# Reading the interface between a nanobody and ParE

The target is the bacterial plasmid stabilization system protein ParE.

Target sequence: MPVAQKDMLEIVRYISKTLNNSDAADRLATELIVAAESVLPFPYASPVYTSVRPLKHEYRKQFVQNYIMFYWVDEKKKRVTIARVVYAKSDYKQLLE

Starting nanobody, numbered sequentially along the chain: DVQLVESGGGLVQPGGSLRLSCVASGFNFGRSLIGWVRQAPGKGLEWVSDILGTIFINYADSVKGRFAISRDNAKNTLYLQMNRLKPEDTAVYYCARHSFLRRHDPENGVDIAGQGTQVTVSS

Predicted structure:
């Protein structure tokens, strides 16, 4: 099941803006891209994110260092959508739709 | 130690094709952003293309639609298929590990470890 290249570019753009292009930011961007690709063979393996607030999609989460990558599986289009990458200790619940 | 060995360069007429290869060792090839930069005579380094995994693929505007990057993880080998070659593609081509965040500044964003392979496009 493919991940759209647009979603990958959004991850890189997020890291570039958030972490000011440091060497640590570059390594994190690499690990996030690898993690996003690793979802494709087993898109349902990661835990479902449980929320008290109603959400538009069944989000799943995967930890990468101190960050969480949220994604959902679009069965109609047979693809994985990367929704957000957030710092794990942030107040990220309001960032998800 | 990181080692990158390029091959496949040569002399070709305009409109022709070449396929470059790069055999990698000494690092985790499958988890690295790897790609190609080039240096034309008398010019600085120019980023050409890079790939991570099988789906994160990028090209410079000057080569989009003409060049195709690919990889074979079983052989630790990176490829660049170059089609419809132009005289302005003449350069030494280097295989390198790339920085995601600095790749458009290849002097600071590319870890070049190979000797390069000469591509000459001329009548």
């Amino acid at each position: 099941m493919p991940v759209a290249q647009k979603d990958m570019l959004e991850i890189v753009r997020y890291i570039s803006k958030t972490l000011n292009n440091s060497d640590a930011a570059d390594r994190l961007a690499t690990e996030l891209i690898v993690a996003a690709e690793s979802v494709l063979p087993f898109p349902y393996a990661s835990p479902v994110y449980t929320s008290v607030r109603p959400l538009k999609h069944e989000y799943r989460k995967q930890f990468v260092q101190n960050y969480i990558m949220f994604y959902w599986v679009d069965e109609k289009k047979k693809r994985v959508t990367i929704a957000r990458v957030v710092y794990a200790k942030s107040d990220y619940k309001q960032l998800l739709e | 130690d990181v080692q990158l060995v390029e091959s496949g360069g040569g002399l070709v007429q305009p409109g022709g094709s070449l396929r470059l290869s790069c055999v990698a060792s000494g690092f985790n090839f499958g988890r690295s952003l790897i790609g190609w930069v080039r240096q034309a005579p008398g010019k600085g380094l120019e980023w050409v293309s890079d790939i991570l995994g099988t789906i994160f693929i990028n090209y410079a505007d000057s080569v989009k639609g003409r060049f195709a990057i690919s990889r074979d993880n079983a052989k630790n080998t990176l490829y660049l298929q170059m089609n419809r070659l132009k005289p302005e593609d003449t350069a030494v081509y280097y295989c390198a590990r790339h920085s995601f965040l600095r790749r458009h500044d290849p002097e600071n964003g590319v870890d070049i470890a190979g000797q390069g392979t000469q591509v000459t496009v001329s009548s």

All structures here, and all verdicts on whether a change helps or hurts binding, are computed rather than measured.

## Step 1: Phe100Ala

Q: Relative to the starting design, our first baseline, would Phe100Ala be expected to raise or lower binding?

A: Lower it, most likely. The binder's Phe100 rests against target Val12, Ala29 and Ile33 and makes a backbone hydrogen bond to Asp26. With alanine, no reliable bound arrangement emerges, probably because a methyl group covers too little of this hydrophobic patch. The baseline stays.

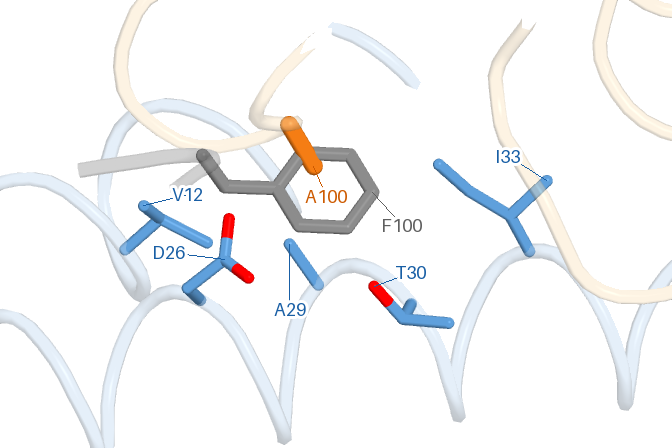
Phe100Ala, with the old side chain gray, the new one orange, and target Val12, Asp26, Ala29, Thr30 and Ile33 blue. The close-ups each come from a single predicted structure, whose polar contacts are dashed; the text counts only contacts that most of the models share.

## Step 2: Phe56Ile

Q: Should I expect Phe56Ile to leave binding intact, or alter it?

A: Alter it, for the worse, by prediction. The binder's Phe56 lies against target Met8 and Ile33, whereas the isoleucine variant cannot be placed with confidence. Both side chains are hydrophobic, so the ring's reach or flat shape may matter. Phe56 is kept.

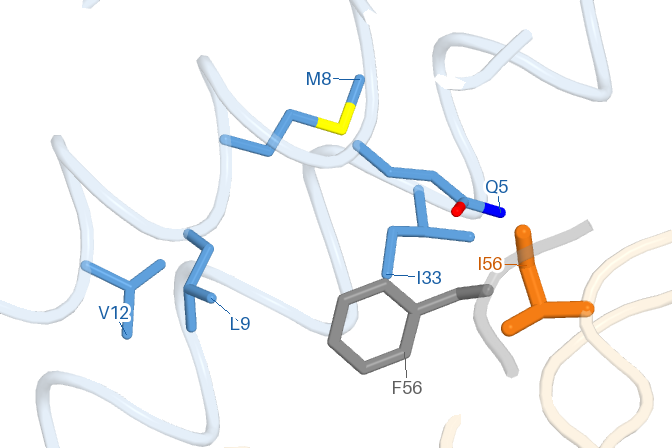
Phe56Ile beside target Met8, Leu9, Val12 and Ile33.

## Step 3: Ser99Tyr + Phe100Thr

Q: Would you expect Ser99Tyr + Phe100Thr to help this binder engage the target?

A: No, it is predicted to hinder engagement. In the baseline, Ser99 hydrogen-bonds to target Asp26 and Phe100 covers the neighbouring hydrophobic patch. The variant's placement is uncertain. Tyrosine may crowd the aspartate, or threonine may be too polar for the patch. Neither change is kept.

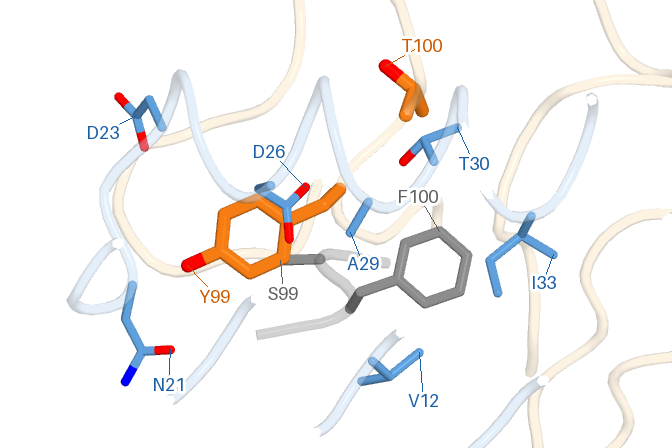
Ser99Tyr + Phe100Thr, overlaid on the baseline's pose, near target Val12, Asp26, Ala29 and Ile33.

## Step 4: Leu52Tyr + Gly53Ala

Q: Does Leu52Tyr + Gly53Ala retain, exceed or fall short of the baseline's binding?

A: Its predicted binding falls short. The binder's Leu52 meets target Thr30, Ile33 and Val34, while Gly53 only grazes target Glu37. The variant yields no trustworthy complex. Added bulk may fit poorly against this helix, though either change could be responsible. Both are dropped.

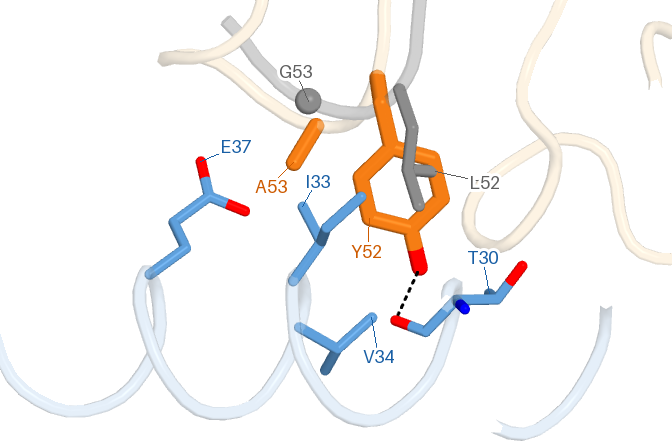
Leu52Tyr + Gly53Ala facing target Thr30, Ile33, Val34 and Glu37.

## Step 5: Thr54Ala + Leu101Phe

Q: Is Thr54Ala + Leu101Phe likely to make the binder stickier?

A: Yes, it is predicted to be stickier. Ala54 gives up threonine's side-chain hydrogen bond to target Glu37 but keeps the backbone one. Phe101 retains leucine's contacts with target Ile15, Asn21, Ala25 and Asp26 and adds Val12, Ser16 and Ala29, although its backbone bond to Asp26 disappears. The binder's Phe56 also reaches target Leu9.

Broader packing may outweigh the lost bonds, but neither change can be credited alone. Both enter the baseline.

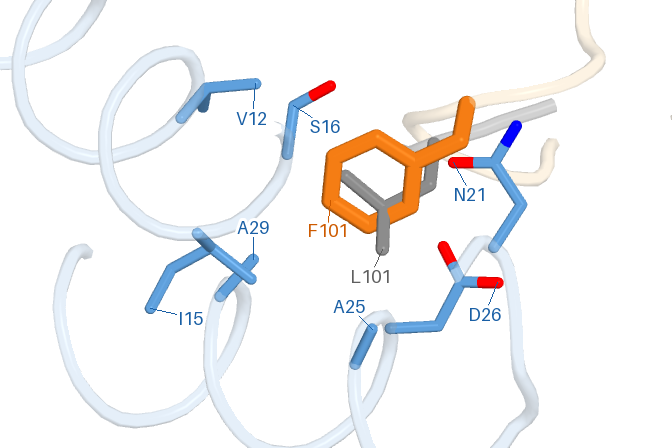
Leu101Phe among target Val12, Ile15, Ser16, Asn21, Ala25, Asp26 and Ala29.

## Step 6: Ile55Asn

Q: Would Ile55Asn be expected to raise or lower binding relative to this baseline?

A: Lower it, the prediction says. The binder's Ile55 touches target Val3, Met8 and Glu37, with a backbone hydrogen bond to Glu37. Asparagine leaves the binding mode unresolved. It is similar in size, so its polar amide is plausibly a poor match for the greasy valine and methionine. The change is discarded.

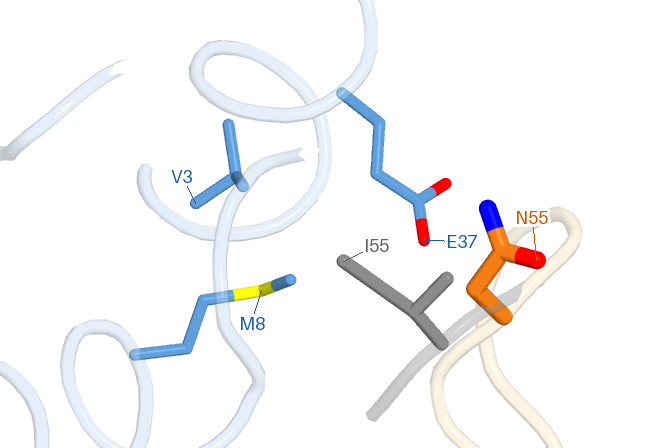
Ile55Asn near target Val3, Met8 and Glu37.

## Step 7: Phe100Ile

Q: Should I expect Phe100Ile to preserve binding, or shift it?

A: Expect a shift for the better. Ile100 keeps contact with target Val12, Ala29 and Thr30 and the backbone bond to Asp26, while giving up the ring's packing against Asp26 and Ile33. Next door, the binder's Phe101 gains a backbone bond to target Asp26. A more compact hydrophobic group may let the loop settle while still covering the patch. Ile100 is carried forward.

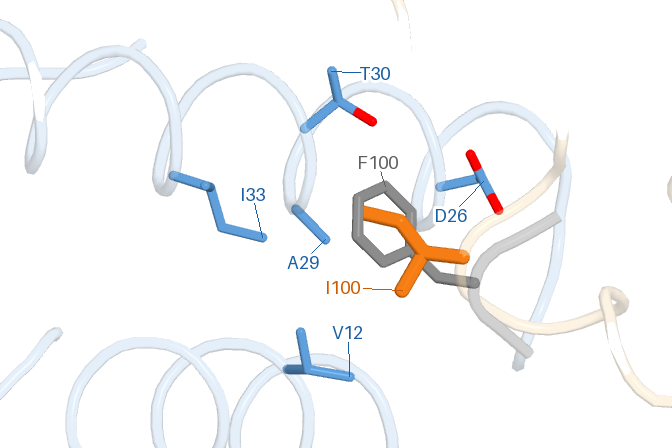
Phe100Ile against target Val12, Asp26, Ala29, Thr30 and Ile33.

## Step 8: Ile55Tyr

Q: Would you expect Ile55Tyr to help engagement?

A: Yes, as modelled it should help. Tyr55 preserves the contacts with target Val3 and Glu37, backbone bond included, and trades Met8 for Pro2 and Leu40. Aromatic rings often sit well against proline, which may compensate for the binder's Phe56 losing a backbone bond to target Glu37. Tyr55 joins the baseline.

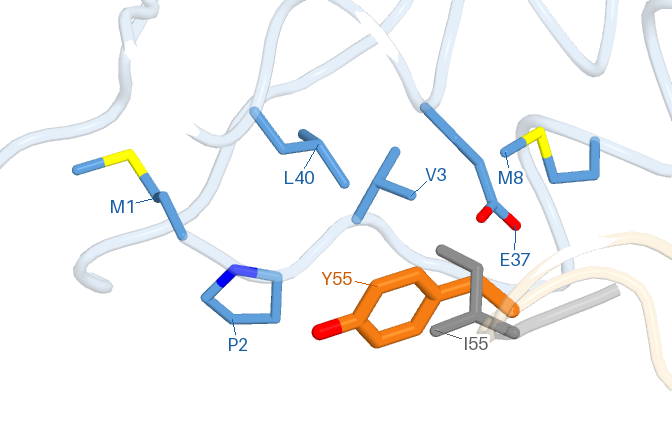
Ile55Tyr with target Pro2, Val3, Met8, Glu37 and Leu40.

## Step 9: Tyr55Arg + Ile100Leu

Q: Does Tyr55Arg + Ile100Leu match, exceed or fall short of the baseline?

A: It falls far short in computed binding. Arg55 keeps target Pro2 and the backbone bond to Glu37, but no longer nestles against Val3, Glu37 or Leu40. Leu100 loses target Thr30. A new salt bridge between binder Arg31 and target Glu31 apparently cannot repay the lost packing. The baseline stands.

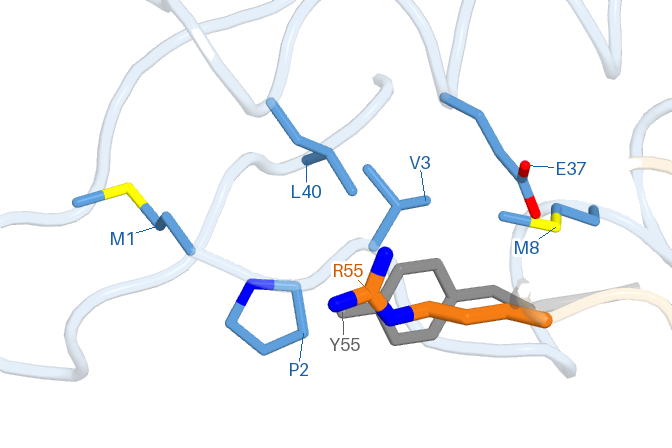
Tyr55Arg near target Pro2, Val3, Glu37 and Leu40.

## Step 10: Gly53Ile + Arg102Lys

Q: Is Gly53Ile + Arg102Lys likely to give a stickier binder?

A: No, it is predicted to be less sticky. Lys102 preserves arginine's salt bridge with target Asp23, and Ile53 presses against target Ile33 and Glu37, where glycine only brushes Glu37. However, binder Ala54 and Tyr55 lose their backbone bonds to Glu37, and Tyr55 its packing there. Bulk at position 53 may displace the loop, though that change is not tested alone. Neither is adopted.

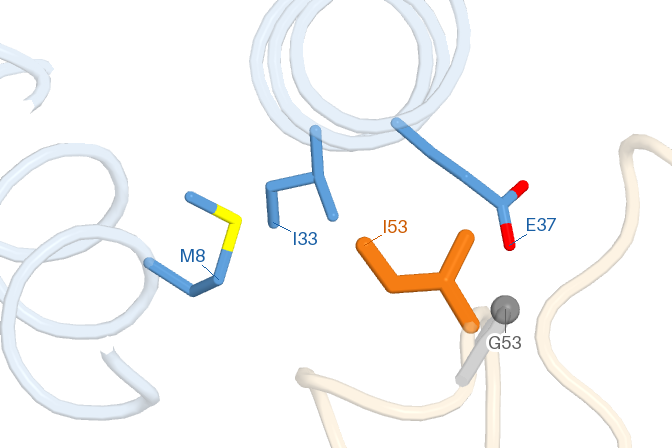
Gly53Ile beside target Met8, Ile33 and Glu37.

## Step 11: Ile100Arg + Phe101Met

Q: Would Ile100Arg + Phe101Met be expected to raise or lower binding?

A: Lower it sharply, by prediction. The binder's Ile100 and Phe101 together cover a target surface that includes Val12, Ile15, Ala25 and Ala29, and both make backbone bonds to Asp26. The variant finds no dependable placement. Burying arginine's charge there could be costly, and methionine may contribute too. The baseline is unchanged.

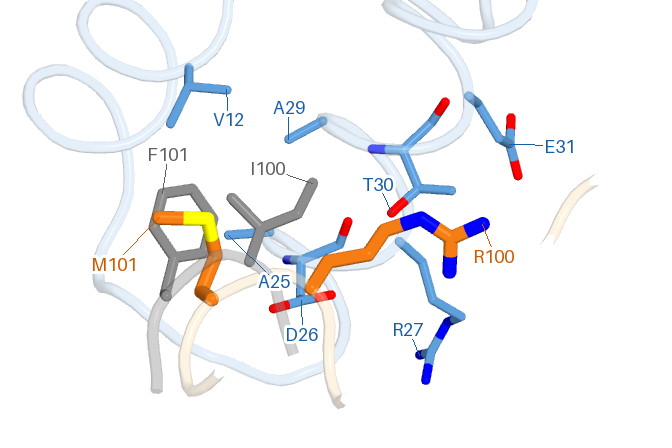
Ile100Arg + Phe101Met, overlaid on the baseline's pose, near target Val12, Ala25, Asp26, Ala29 and Thr30.

## Step 12: Tyr55Trp

Q: Should I expect Tyr55Trp to leave binding intact?

A: No, expect it to become much worse. The binder's Tyr55 fits among target Pro2, Val3, Glu37 and Leu40, but the tryptophan complex is too uncertain to interpret. Aromatic character alone seems insufficient, perhaps because the fused rings are too wide. Tyr55 stays.

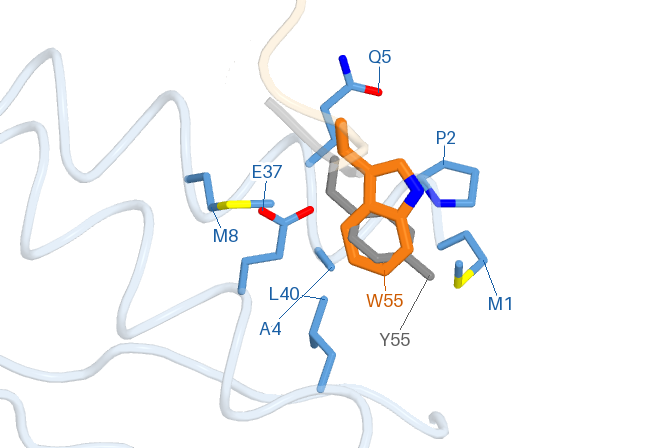
Tyr55Trp with target Met1, Pro2, Met8, Glu37 and Leu40.

## Step 13: Tyr55Ile + Phe56Met

Q: Would you expect Tyr55Ile + Phe56Met to help the binder engage?

A: No, it is predicted to hinder engagement greatly. Ile55 holds on to target Glu37 but loses Pro2, Val3 and Leu40. Met56 keeps target Met8 but loses Val12 and Ile33, and the backbone bond from binder Ile57 to target Gln5 disappears. Removing both rings seems to strip away hydrophobic coverage, consistent with steps 2 and 8. Both rings are retained.

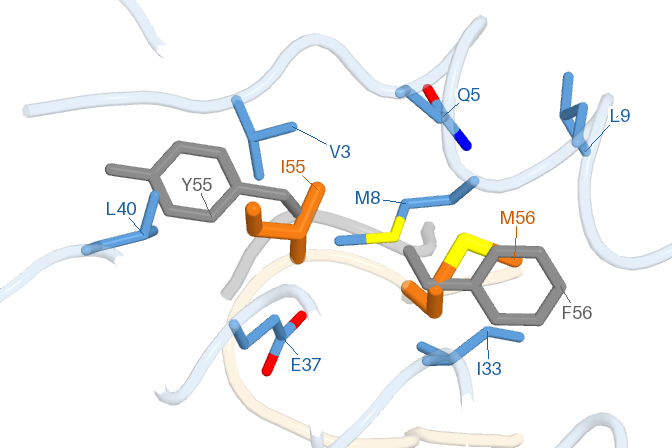
Tyr55Ile + Phe56Met facing target Val3, Gln5, Met8, Ile33, Glu37 and Leu40.

## Step 14: Phe101Tyr

Q: Does Phe101Tyr retain, exceed or fall short of the baseline's binding?

A: Its modelled binding falls far short. Tyr101 gains a hydrogen bond to the backbone of target Val12, yet loses Ile15, Asn21 and the backbone bond to Asp26. The binder's Tyr55 also slips off target Val3. Accommodating the hydroxyl may shift the binder, costing more than the new bond returns. The change is rejected.

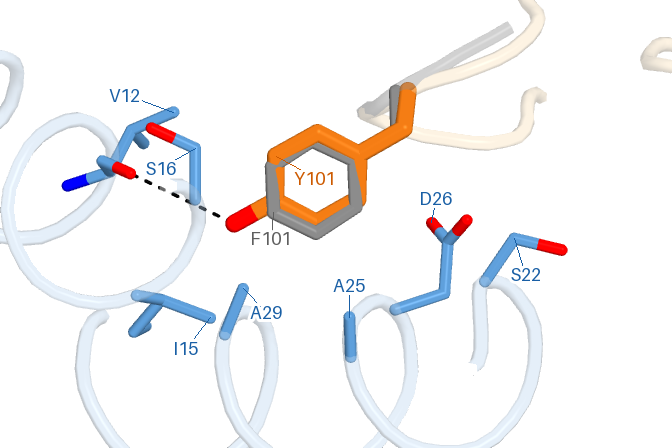
Phe101Tyr among target Val12, Ile15, Ser16, Ala25, Asp26 and Ala29.

## Step 15: Leu52Phe + Tyr55Leu

Q: Is Leu52Phe + Tyr55Leu likely to make the binder stickier?

A: No, it is computed to be far less sticky. In the baseline, Leu52 sits against target Thr30, Ile33 and Val34, and Tyr55 reaches target Pro2 and Leu40. Without a credible model of the variant complex, contacts cannot explain the drop. Crowding at 52 and lost reach at 55 are both possible. Neither change is kept.

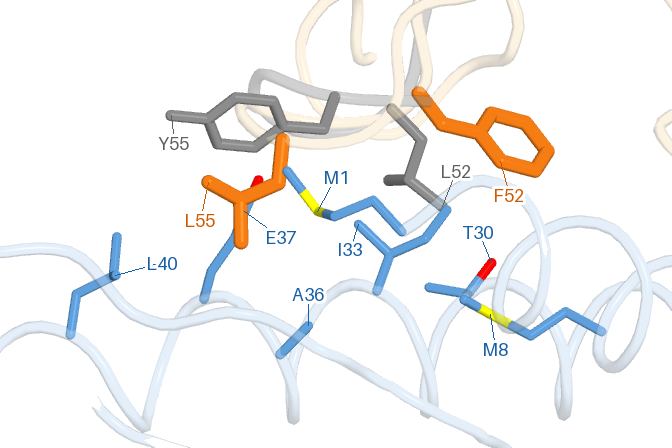
Leu52Phe + Tyr55Leu near target Met8, Thr30, Ile33, Glu37 and Leu40.

## Step 16: Ile100Val + Phe101Ile

Q: Would Ile100Val + Phe101Ile be expected to raise or lower binding?

A: Raise it, according to the prediction. Val100 keeps isoleucine's contacts. Ile101 gives up target Val12, Ile15 and Ser16 but retains Asn21, Ala25, Ala29 and Asp26, including the backbone bond. Elsewhere, binder Phe56 regains target Leu9 and its backbone bond to Glu37, binder Arg102 hydrogen-bonds to the backbone of target Asn21, and binder Leu52 loses target Thr30.

Together, the smaller side chains may let the whole interface seat better. Both are carried forward.

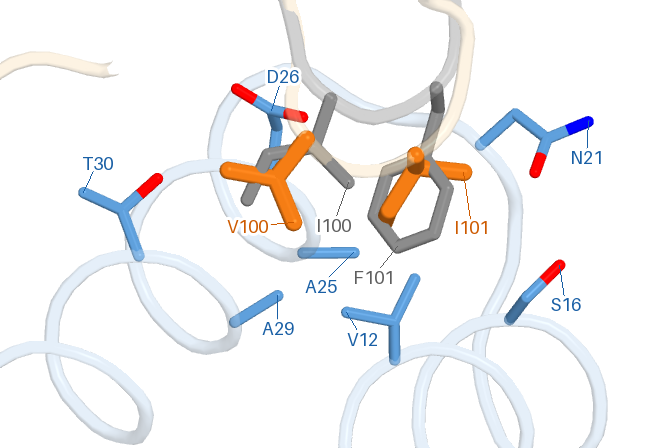
Ile100Val + Phe101Ile against target Val12, Asn21, Ala25, Asp26, Ala29 and Thr30.

## The resulting design

The best design carries Thr54Ala + Ile55Tyr + Phe100Val + Leu101Ile. Its predicted binding is far better than the start's, and its interface is modelled with moderate confidence.

Final sequence: DVQLVESGGGLVQPGGSLRLSCVASGFNFGRSLIGWVRQAPGKGLEWVSDILGAYFINYADSVKGRFAISRDNAKNTLYLQMNRLKPEDTAVYYCARHSVIRRHDPENGVDIAGQGTQVTVSS

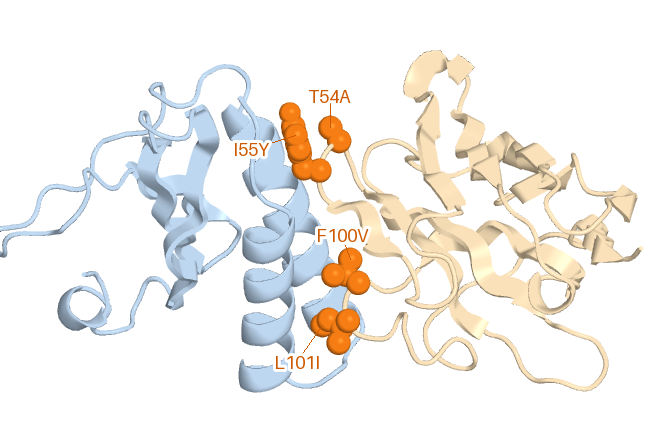
The whole complex, with the target pale blue, the binder pale orange and side chains that differ from the start as orange spheres.

## What this target wants

The predictions favor hydrophobic contact from two binder segments, each anchored by backbone hydrogen bonds. In the first, Leu52 meets target Ile33 and Val34, Tyr55 reaches target Pro2, Val3 and Leu40, and Phe56 covers target Met8, Leu9, Val12 and Ile33. Positions 54 to 56 make backbone bonds to target Glu37, with alanine sufficient at 54, while Ile57 and Asn58 bond to target Gln5.

In the second, the favored pair at 100 and 101 is valine and isoleucine, compact branched side chains that together cover target Val12, Ala25 and Ala29 and allow backbone bonds to Asp26. Polar residues flank them, Ser99 bonding to target Asp26 and Arg102 pairing with target Asp23.

The predictions disfavor asparagine or tryptophan at 55, isoleucine at 56, alanine at 100 and tyrosine at 101. Extra bulk at 52, 53 or 99 and polar or charged residues at 100 also look unfavorable, though that evidence comes only from paired changes. A new contact seems most useful when it leaves the surrounding packing and backbone bonds largely in place.